# Interface substitutions in a nanobody against a Vibrio DUF2799 domain-containing protein

The target is a DUF2799 domain-containing protein from Vibrio, and the binder is a nanobody of 119 residues.

Target sequence: MKWKVLLFSFALVGCSSQITPMLSDDVDAWQSYGEQRASDGYIVQSEKKLLAYAISGEVTSEQYQAYLNGYQLGKEEYCQQDARMLGRLGKPYRGICNDIDPFFQSDYDNAYRLW

Starting design: QVQLVESGGGLVQPGGSLRLSCAASGSTKYIFSMGWYRQAPGEQRESVASMYITGRAIYADSVKGRFTISRDNAKNTVALQMNSLKPEDTAVYYCHARIVLGDGEKPYWGQGTQVTVSS

Co-folded model of the target and the binder:
Amino acid sequence: MKWKVLLFSFALVGCSSQITPMLSDDVDAWQSYGEQRASDGYIVQSEKKLLAYAISGEVTSEQYQAYLNGYQLGKEEYCQQDARMLGRLGKPYRGICNDIDPFFQSDYDNAYRLW
Amino acid sequence: QVQLVESGGGLVQPGGSLRLSCAASGSTKYIFSMGWYRQAPGEQRESVASMYITGRAIYADSVKGRFTISRDNAKNTVALQMNSLKPEDTAVYYCHARIVLGDGEKPYWGQGTQVTVSS
């Protein structure tokens, strides 16, 4: 079960290239998306990449600013977790905590290597 | 291309004040954070104060209550007001910024400005 769960994660994401627009013009939607993005441990996205998600087909500076504000909030939360536990569980770490917790990477790497 | 230029360093007596300023130029549309690091001779570079895109400021414990960071978003400038200076604040102070260029964020550093607190 445990090692199959890792394979399921990649398999469920791997072949879909479809991008459905899902971000309304509401700046709160952009902030919430940014927060979730960082809380899930992903790197920040460019305006160009987010264009495909915008229902209007455009990304305004206000919307992207809201995304970045949310992303910072999510990053602050994400970087509070125990990096050693993340490594012991074999979960990916994409290096987003360097400015918040300079020991996060080394704590993660040391625990991950025990695998 | 991004350039960070510091100013305002110098020699000051204990208990005195200095104001550092840093201006960012170039590809600076989305500055994720700006702030200050310092390095004394023989020491590792340490964070002093940072202001994030959210407007939230964080400070090293050793400077809380004495230093204040502020940012002028229109000019992409950050300032550090340093009050009640002590000899242990003597260091080279580096402006630091994290800027979104493409996917991800990239760090940029200034050349540093010397702050010396001595009688």

Residues are numbered sequentially along each chain shown, not by an antibody scheme. All structures and outcomes here are computed, not measured: each design is judged from a predicted model of the complex and the scores of its interface.

## The site

The binder faces a target surface built from helical residues between Glu47 and Glu76 and from two loops, Ile43 to Ser46 and Ile96 to Ile100. It is mixed in character, with greasy patches at Leu68 and Val44, polar Asn69 and Gln72, and charges at Glu47, Lys49, Lys75, Glu76 and Asp99.

In the starting model, CDR1 places Tyr30 and Phe32 near target Leu68, with Tyr30 also hydrogen-bonded to target Glu47 and Ser61. In CDR2, Tyr52, Ile53 and Thr54 cover target Leu68, Asn69, Gln72 and Leu73, while Arg56 forms a salt bridge with target Glu76. In CDR3, Asp103 bonds to target Ser46 and Lys49, Gly104 pairs backbone to backbone with target Val44, and Glu105 forms a salt bridge with target Lys75. The starting design is the first reference; a substitution that ranks above the reference replaces it.

## Round 1: Phe32Leu

Phe32Leu, in CDR1, is predicted to improve binding, and it becomes the reference. Phe32 lies against target Leu68, Tyr71 and Gln72, whereas Leu32 keeps only Leu68. The shorter contact list does not itself explain the gain; a plausible reading is that a smaller aliphatic side chain suits the greasy Leu68 better.

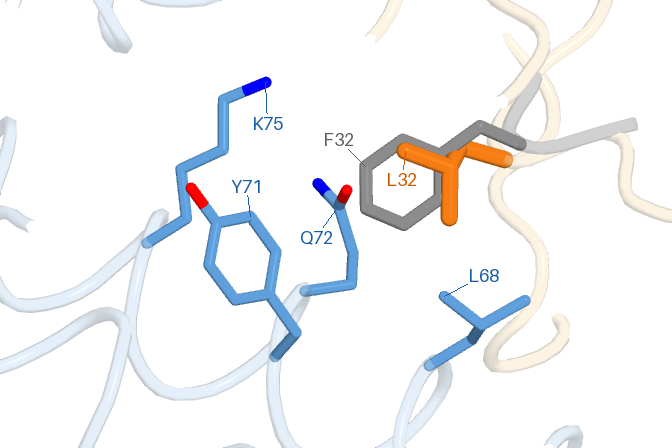
Close-up of Phe32Leu, with the old side chain in gray, the new one in orange and target residues Leu68, Tyr71, Gln72 and Lys75 in blue. Throughout, dashed lines are the polar contacts of just the one model drawn; a bond that most other predictions lack is treated as absent in the text.

## Round 2: Tyr52Ser

Tyr52Ser, in CDR2, is predicted to be tolerated, ranking level with the reference, which stays in place. Tyr52 rests on target Gln72. Ser52 still touches Gln72 and adds a hydrogen bond to target Glu76, as does neighboring Thr54, while Arg56 gains packing against Glu76. These polar contacts probably offset the loss of the aromatic ring.

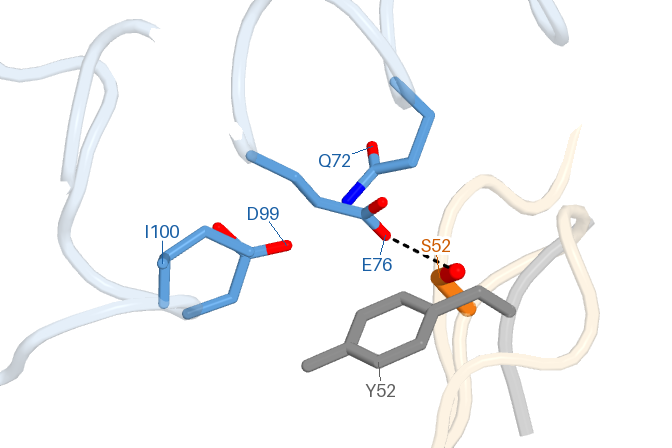
Close-up of Tyr52Ser with target residues Gln72, Glu76, Asp99 and Ile100.

## Round 3: Thr54Ser

Thr54Ser, also in CDR2, underperforms the reference in silico and is not carried forward. Thr54 sits against target Gln72 and Leu73; Ser54 loses both and makes only marginal contact with target Asn69. The hydroxyl is still there but the methyl group is gone, so the missing bulk likely accounts for the drop.

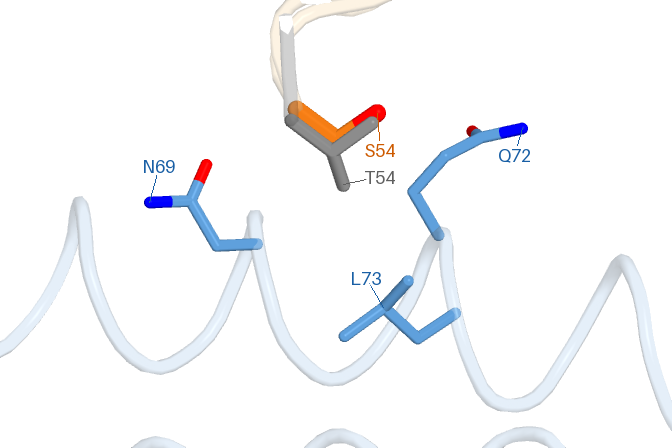
Close-up of Thr54Ser with target residues Asn69, Gln72 and Leu73.

## Round 4: Tyr52Ile

With Tyr52Ile, predicted affinity falls, and the reference is unchanged. Ile52 keeps the contact with target Gln72, and binder Ser33 even gains a hydrogen bond to target Asp99. Tyr30, however, loses its contact with target Gln65, and Arg98 moves out of range of the like-charged target Lys75. Ile52 is neither aromatic like tyrosine nor able to hydrogen-bond to Glu76 like serine, which may be why it fares worse than both.

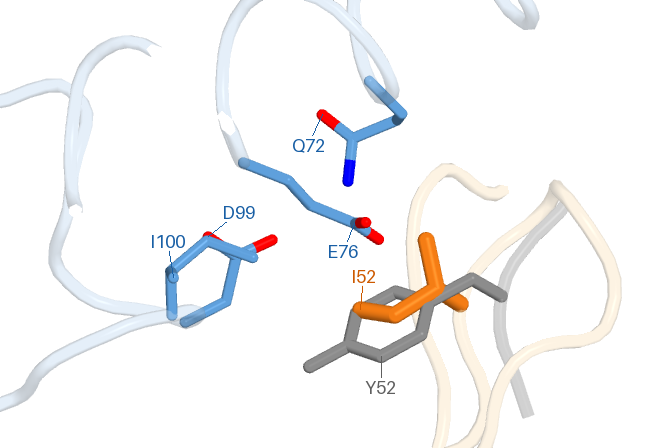
Close-up of Tyr52Ile with target residues Gln72, Glu76, Asp99 and Ile100.

## Round 5: Tyr52Thr

Tyr52Thr performs on a par with the reference in silico, so the reference stands. Thr52 touches target Gln72 and hydrogen-bonds to target Glu76, as does Thr54. Ser33 now packs against and hydrogen-bonds to target Asp99, while Tyr30 again loses Gln65 and Arg98 its proximity to Lys75. Threonine is branched like isoleucine but carries a hydroxyl, so polarity probably makes the difference between them here.

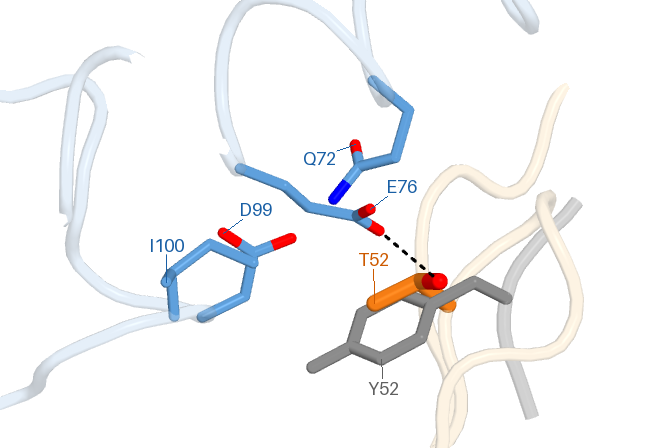
Close-up of Tyr52Thr with target residues Gln72, Glu76, Asp99 and Ile100.

## Round 6: Thr54Val

Thr54Val is predicted to be strongly damaging, and the reference is kept. Val54 holds on to target Leu73 and picks up Asn69 but loses Gln72. Nearby, Arg56 gains packing on target Glu76 and Tyr30 loses Gln65. Valine is close to threonine in size but has no hydroxyl, which suggests that a polar group is needed beside Asn69 and Gln72. Together with Thr54Ser, this implies that threonine's methyl and hydroxyl both matter.

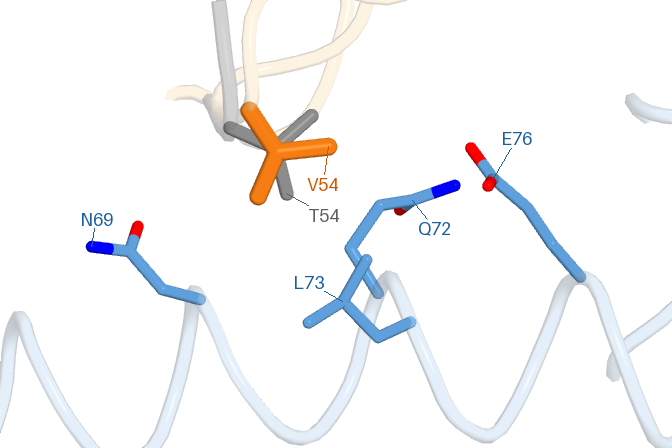
Close-up of Thr54Val with target residues Asn69, Gln72, Leu73 and Glu76.

## Round 7: Asp103Trp

Asp103Trp, in CDR3, is predicted to impair binding severely, and the reference does not change. Asp103 hydrogen-bonds to both the side chain and the backbone of target Ser46 and forms a salt bridge with target Lys49. Trp103 has no steady contact with the target, and the neighboring backbone pairing of Gly104 with target Val44 disappears too. A large, uncharged aromatic ring cannot replace the acid's pairing with Lys49, the likeliest reason for the fall.

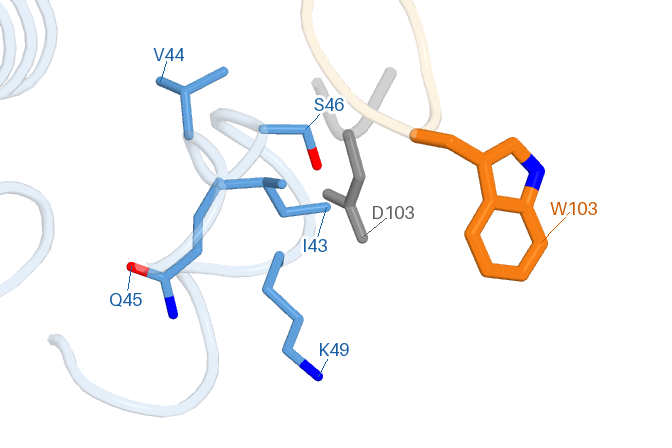
Close-up of Asp103Trp with target residues Ile43, Val44, Gln45, Ser46 and Lys49.

## Round 8: Ile58Lys

Ile58Lys, at the far end of CDR2, is predicted to be advantageous and becomes the new reference, joining Phe32Leu. Ile58 has no steady contact with the target. The side chain of Lys58 hydrogen-bonds to the backbone of target Ile100, so a previously idle position now takes part in the interface, which probably underlies the gain.

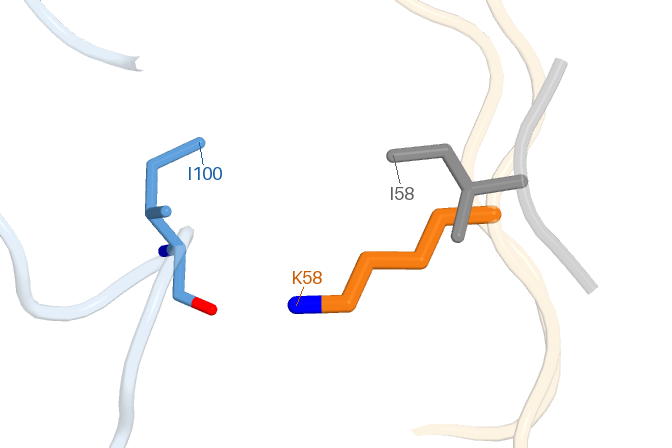
Close-up of Ile58Lys with target residue Ile100.

## Round 9: Tyr52Phe

Tyr52Phe leaves predicted binding about where it was, and the reference stays. In this reference Tyr52 lies against target Gln72 and Ile100, and Phe52 makes the same two contacts. The substitution removes only a hydroxyl, so the aromatic ring appears to supply most of what this residue offers.

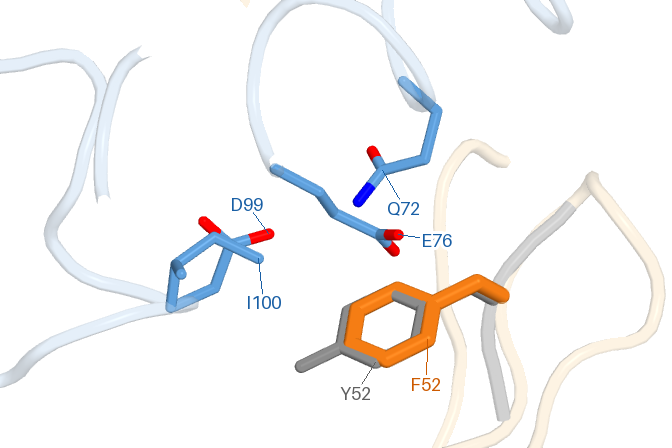
Close-up of Tyr52Phe with target residues Gln72, Glu76, Asp99 and Ile100.

## Round 10: Ser33Asp

Ser33Asp, in CDR1, is predicted to diminish binding sharply and is dropped. Ser33 only grazes target Asp99; Asp33 sets a second negative charge beside it, and repulsion is the likely cause. Lys29 gains a backbone hydrogen bond to target Gln65 and Tyr30 one to Ser61. Against that, Val100 loses its packing on target Val44, and Asp103 loses both its salt bridge with Lys49 and its bond to the Ser46 backbone.

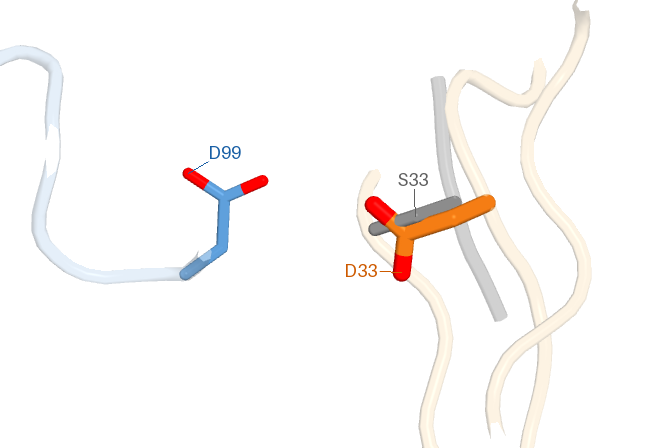
Close-up of Ser33Asp with target residue Asp99.

## Round 11: Leu32Asp

Leu32Asp falls far below the reference in silico, and the reference is retained. Leu32 packs against target Leu68. With Asp32 the model finds no placement of the binder that can be trusted, so its contacts cannot be read. A charged side chain is a poor match for greasy Leu68, which fits the result.

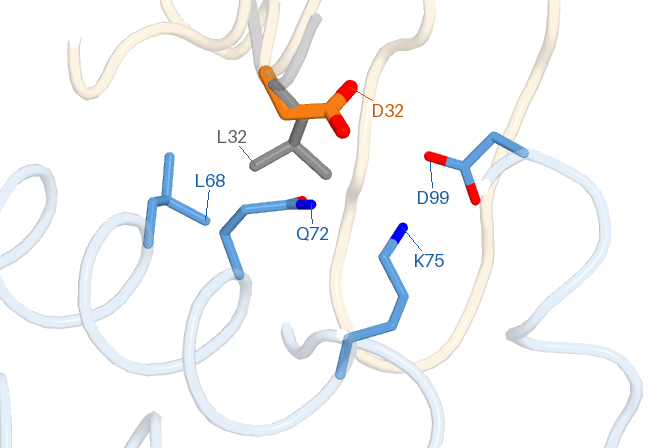
Close-up of Leu32Asp, the variant laid onto the earlier design's pose, with target residues Leu68, Gln72, Lys75 and Asp99.

## Round 12: Tyr30Leu/Arg98Tyr/Asp103Ile

The combination Tyr30Leu/Arg98Tyr/Asp103Ile is predicted to be heavily damaging, so the reference remains. Tyr30 hydrogen-bonds to target Glu47 and packs against Glu47, Tyr64, Gln65 and Leu68; Arg98 touches Asp99 close to like-charged Lys75; Asp103 binds Ser46 and Lys49. The variant yields no reliable placement, so none of the replacement contacts can be assessed. Removing the acid at 103 probably contributes, given the loss seen with Asp103Trp, but the shares of the other two substitutions remain unknown.

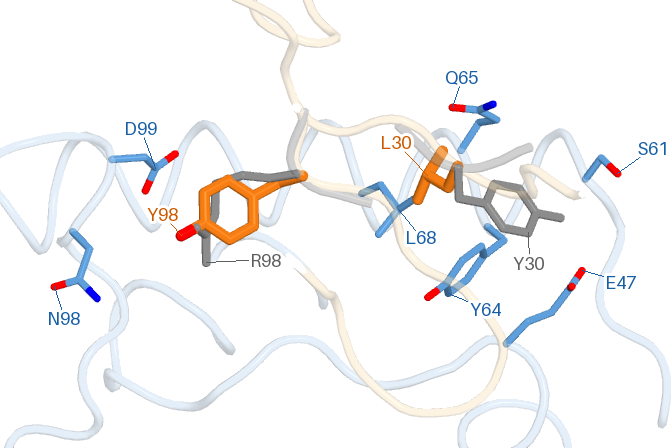
Close-up of Tyr30Leu/Arg98Tyr, laid onto the earlier design's pose, with target residues Glu47, Ser61, Tyr64, Gln65, Leu68, Asn98 and Asp99.

## Round 13: Tyr52Ile

Tyr52Ile, now tested alongside Lys58, is predicted to cut binding by a large margin, and the reference holds. Ile52 gives up the contact with target Ile100 and has only slight contact with Gln72 and Glu76. Leu32 gains Gln72, but Tyr30 loses Gln65, Thr54 loses Gln72 and Asp103 loses its salt bridge with Lys49. As before, isoleucine brings neither an aromatic ring nor a polar group, a likely handicap here.

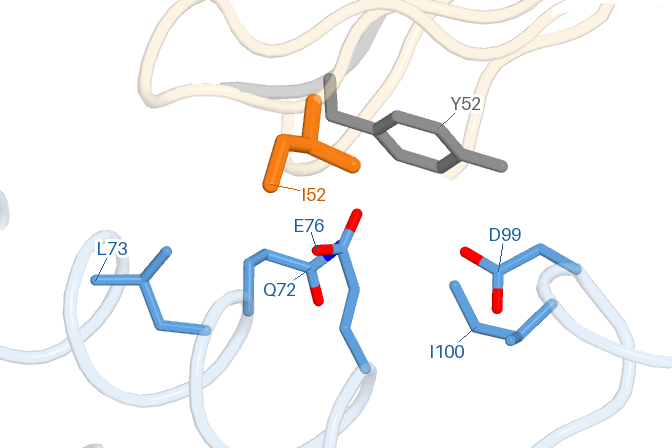
Close-up of Tyr52Ile with target residues Gln72, Leu73, Glu76, Asp99 and Ile100.

## Round 14: Ser33Pro

For Ser33Pro, predicted affinity drops steeply, and the reference is not replaced. Pro33 actually packs against target Asp99, more contact than Ser33 makes. Elsewhere, Lys29 loses its hydrogen bond to target Ser61, Tyr30 its contact with Gln65 and Ile53 its contact with Gln72. A nonpolar side chain facing a charged aspartate is a plausible part of the problem, though the contacts do not fully explain so large a fall.

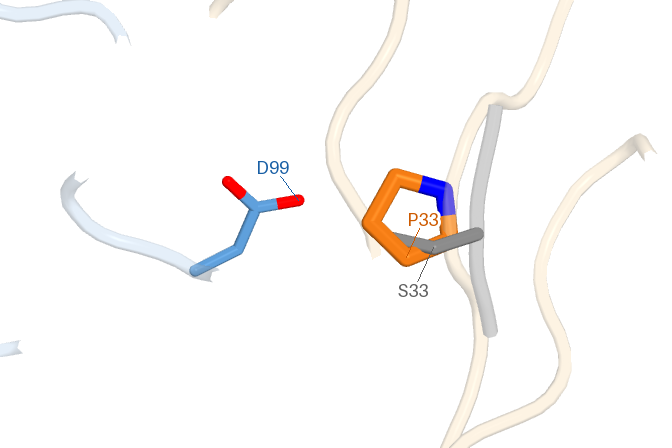
Close-up of Ser33Pro with target residue Asp99.

## Round 15: Tyr52Ser/Arg98Tyr/Gly104Asp

Tyr52Ser/Arg98Tyr/Gly104Asp underperforms in silico, and the reference stays. Ser52 trades its packing on target Gln72 and Ile100 for a hydrogen bond to Glu76. Tyr98 rests on target Asn98 and Asp99, and Asp104 loses the backbone pairing with Val44. Leu32 and Ser33 gain contacts with Gln72 and Asp99 respectively, but Tyr30 loses Gln65 and Arg56 its salt bridge with Glu76. The lost pairing and salt bridge may outweigh the gains; which substitution is responsible cannot be told.

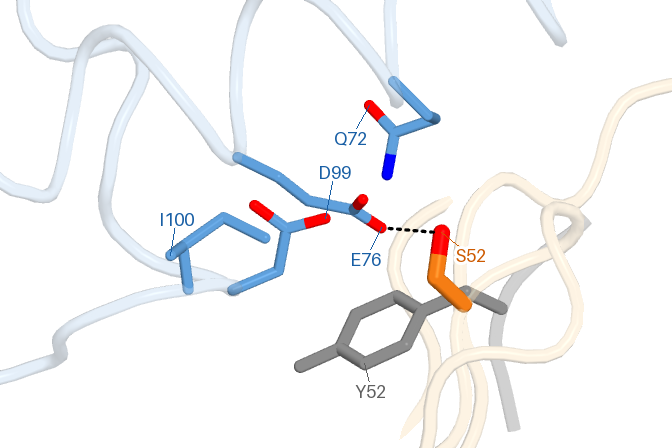
Close-up of Tyr52Ser with target residues Gln72, Glu76, Asp99 and Ile100.

## Round 16: Tyr52Phe/Ala57Thr/Arg98Asn

Tyr52Phe/Ala57Thr/Arg98Asn is predicted to boost binding, and the triple variant becomes the reference. Phe52 packs against target Gln72 and Ile100 and now Asp99 as well. Position 57 has no steady target contact before or after. Asn98 keeps the contact with Asp99 while removing a positive charge from beside target Lys75, which may help. Ser33 gains a hydrogen bond to Asp99, and Lys29 loses one to Ser61. Tyr52Phe alone was neutral, so the gain probably depends on the other substitutions or on the combination.

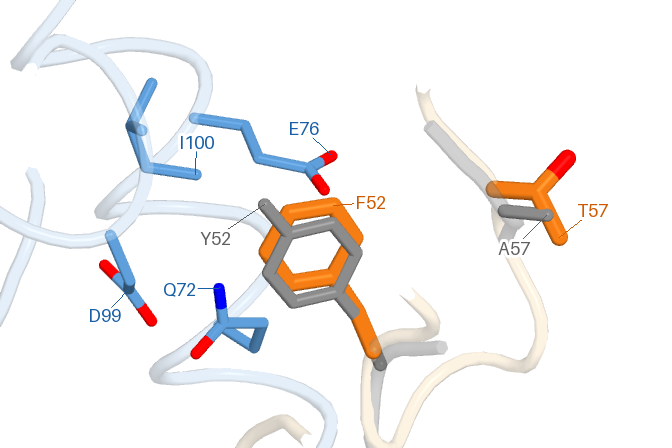
Close-up of Tyr52Phe/Ala57Thr with target residues Gln72, Glu76, Asp99 and Ile100.

## Round 17: Ile99Ala

Ile99Ala, in CDR3, is predicted to be tolerated, with no clear change, and the reference is kept. Neither Ile99 nor Ala99 has a steady contact with the target, which fits the flat result. Around it, Lys29 gains a salt bridge with target Glu47 and a backbone hydrogen bond to Gln65, and Ile53 gains Asn69, while Tyr30 loses Leu68 and Ser33 its bond to Asp99. These shifts seem to balance.

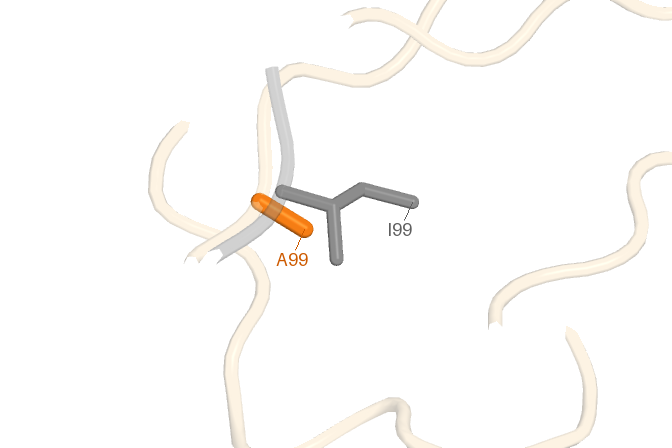
Close-up of Ile99Ala, where no target residue is close enough to be drawn.

## The best design

The best design overall is the triple variant Tyr52Phe/Ala57Thr/Arg98Asn, which also carries Phe32Leu and Ile58Lys. It is predicted to bind far better than the starting design, and its modelled interface is confident.

Final design: QVQLVESGGGLVQPGGSLRLSCAASGSTKYILSMGWYRQAPGEQRESVASMFITGRTKYADSVKGRFTISRDNAKNTVALQMNSLKPEDTAVYYCHANIVLGDGEKPYWGQGTQVTVSS

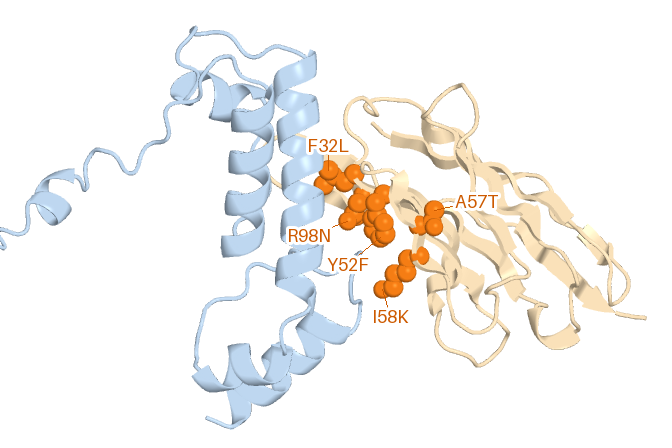
The whole final complex, with the target in pale blue, the binder in pale orange and the side chains that differ from the start shown as orange spheres.

## What this target wants from a binder

The predictions favor a binder that matches each patch of this mixed surface in kind. Against target Leu68, position 32 calls for a nonpolar side chain, with leucine preferred to phenylalanine and aspartate to be avoided. Position 54, beside Asn69, Gln72 and Leu73, favors threonine: both serine, which lacks the methyl, and valine, which lacks the hydroxyl, fare worse.

Position 52 accepts an aromatic ring over Gln72 and Ile100. Serine and threonine, which can reach Glu76, were also tolerated alone, though only before Lys58 was in place. Isoleucine lost ground in both settings. Position 58 rewards a lysine that reaches the backbone of Ile100.

Near the negative charge of Asp99, position 33 favors small, polar serine over aspartate or proline. At position 103, an aspartate facing Ser46 and Lys49 looks important: tryptophan is strongly disfavored, and isoleucine appeared only in a failing combination. Asparagine at 98 belongs to the best design, but its own contribution is not isolated, nor is that of threonine at 57. The same doubt covers the losses that included Tyr30Leu and Gly104Asp, so keeping Tyr30 and Gly104 is a cautious choice rather than a demonstrated need. Arg56 and Glu105, which pair with target Glu76 and Lys75, were never varied; their opposite charges make them sensible to keep. Position 99 tolerates alanine and offers room for change.

The main things to avoid are a negative charge beside Asp99, a charge against Leu68, and the loss of the acid that faces Ser46 and Lys49.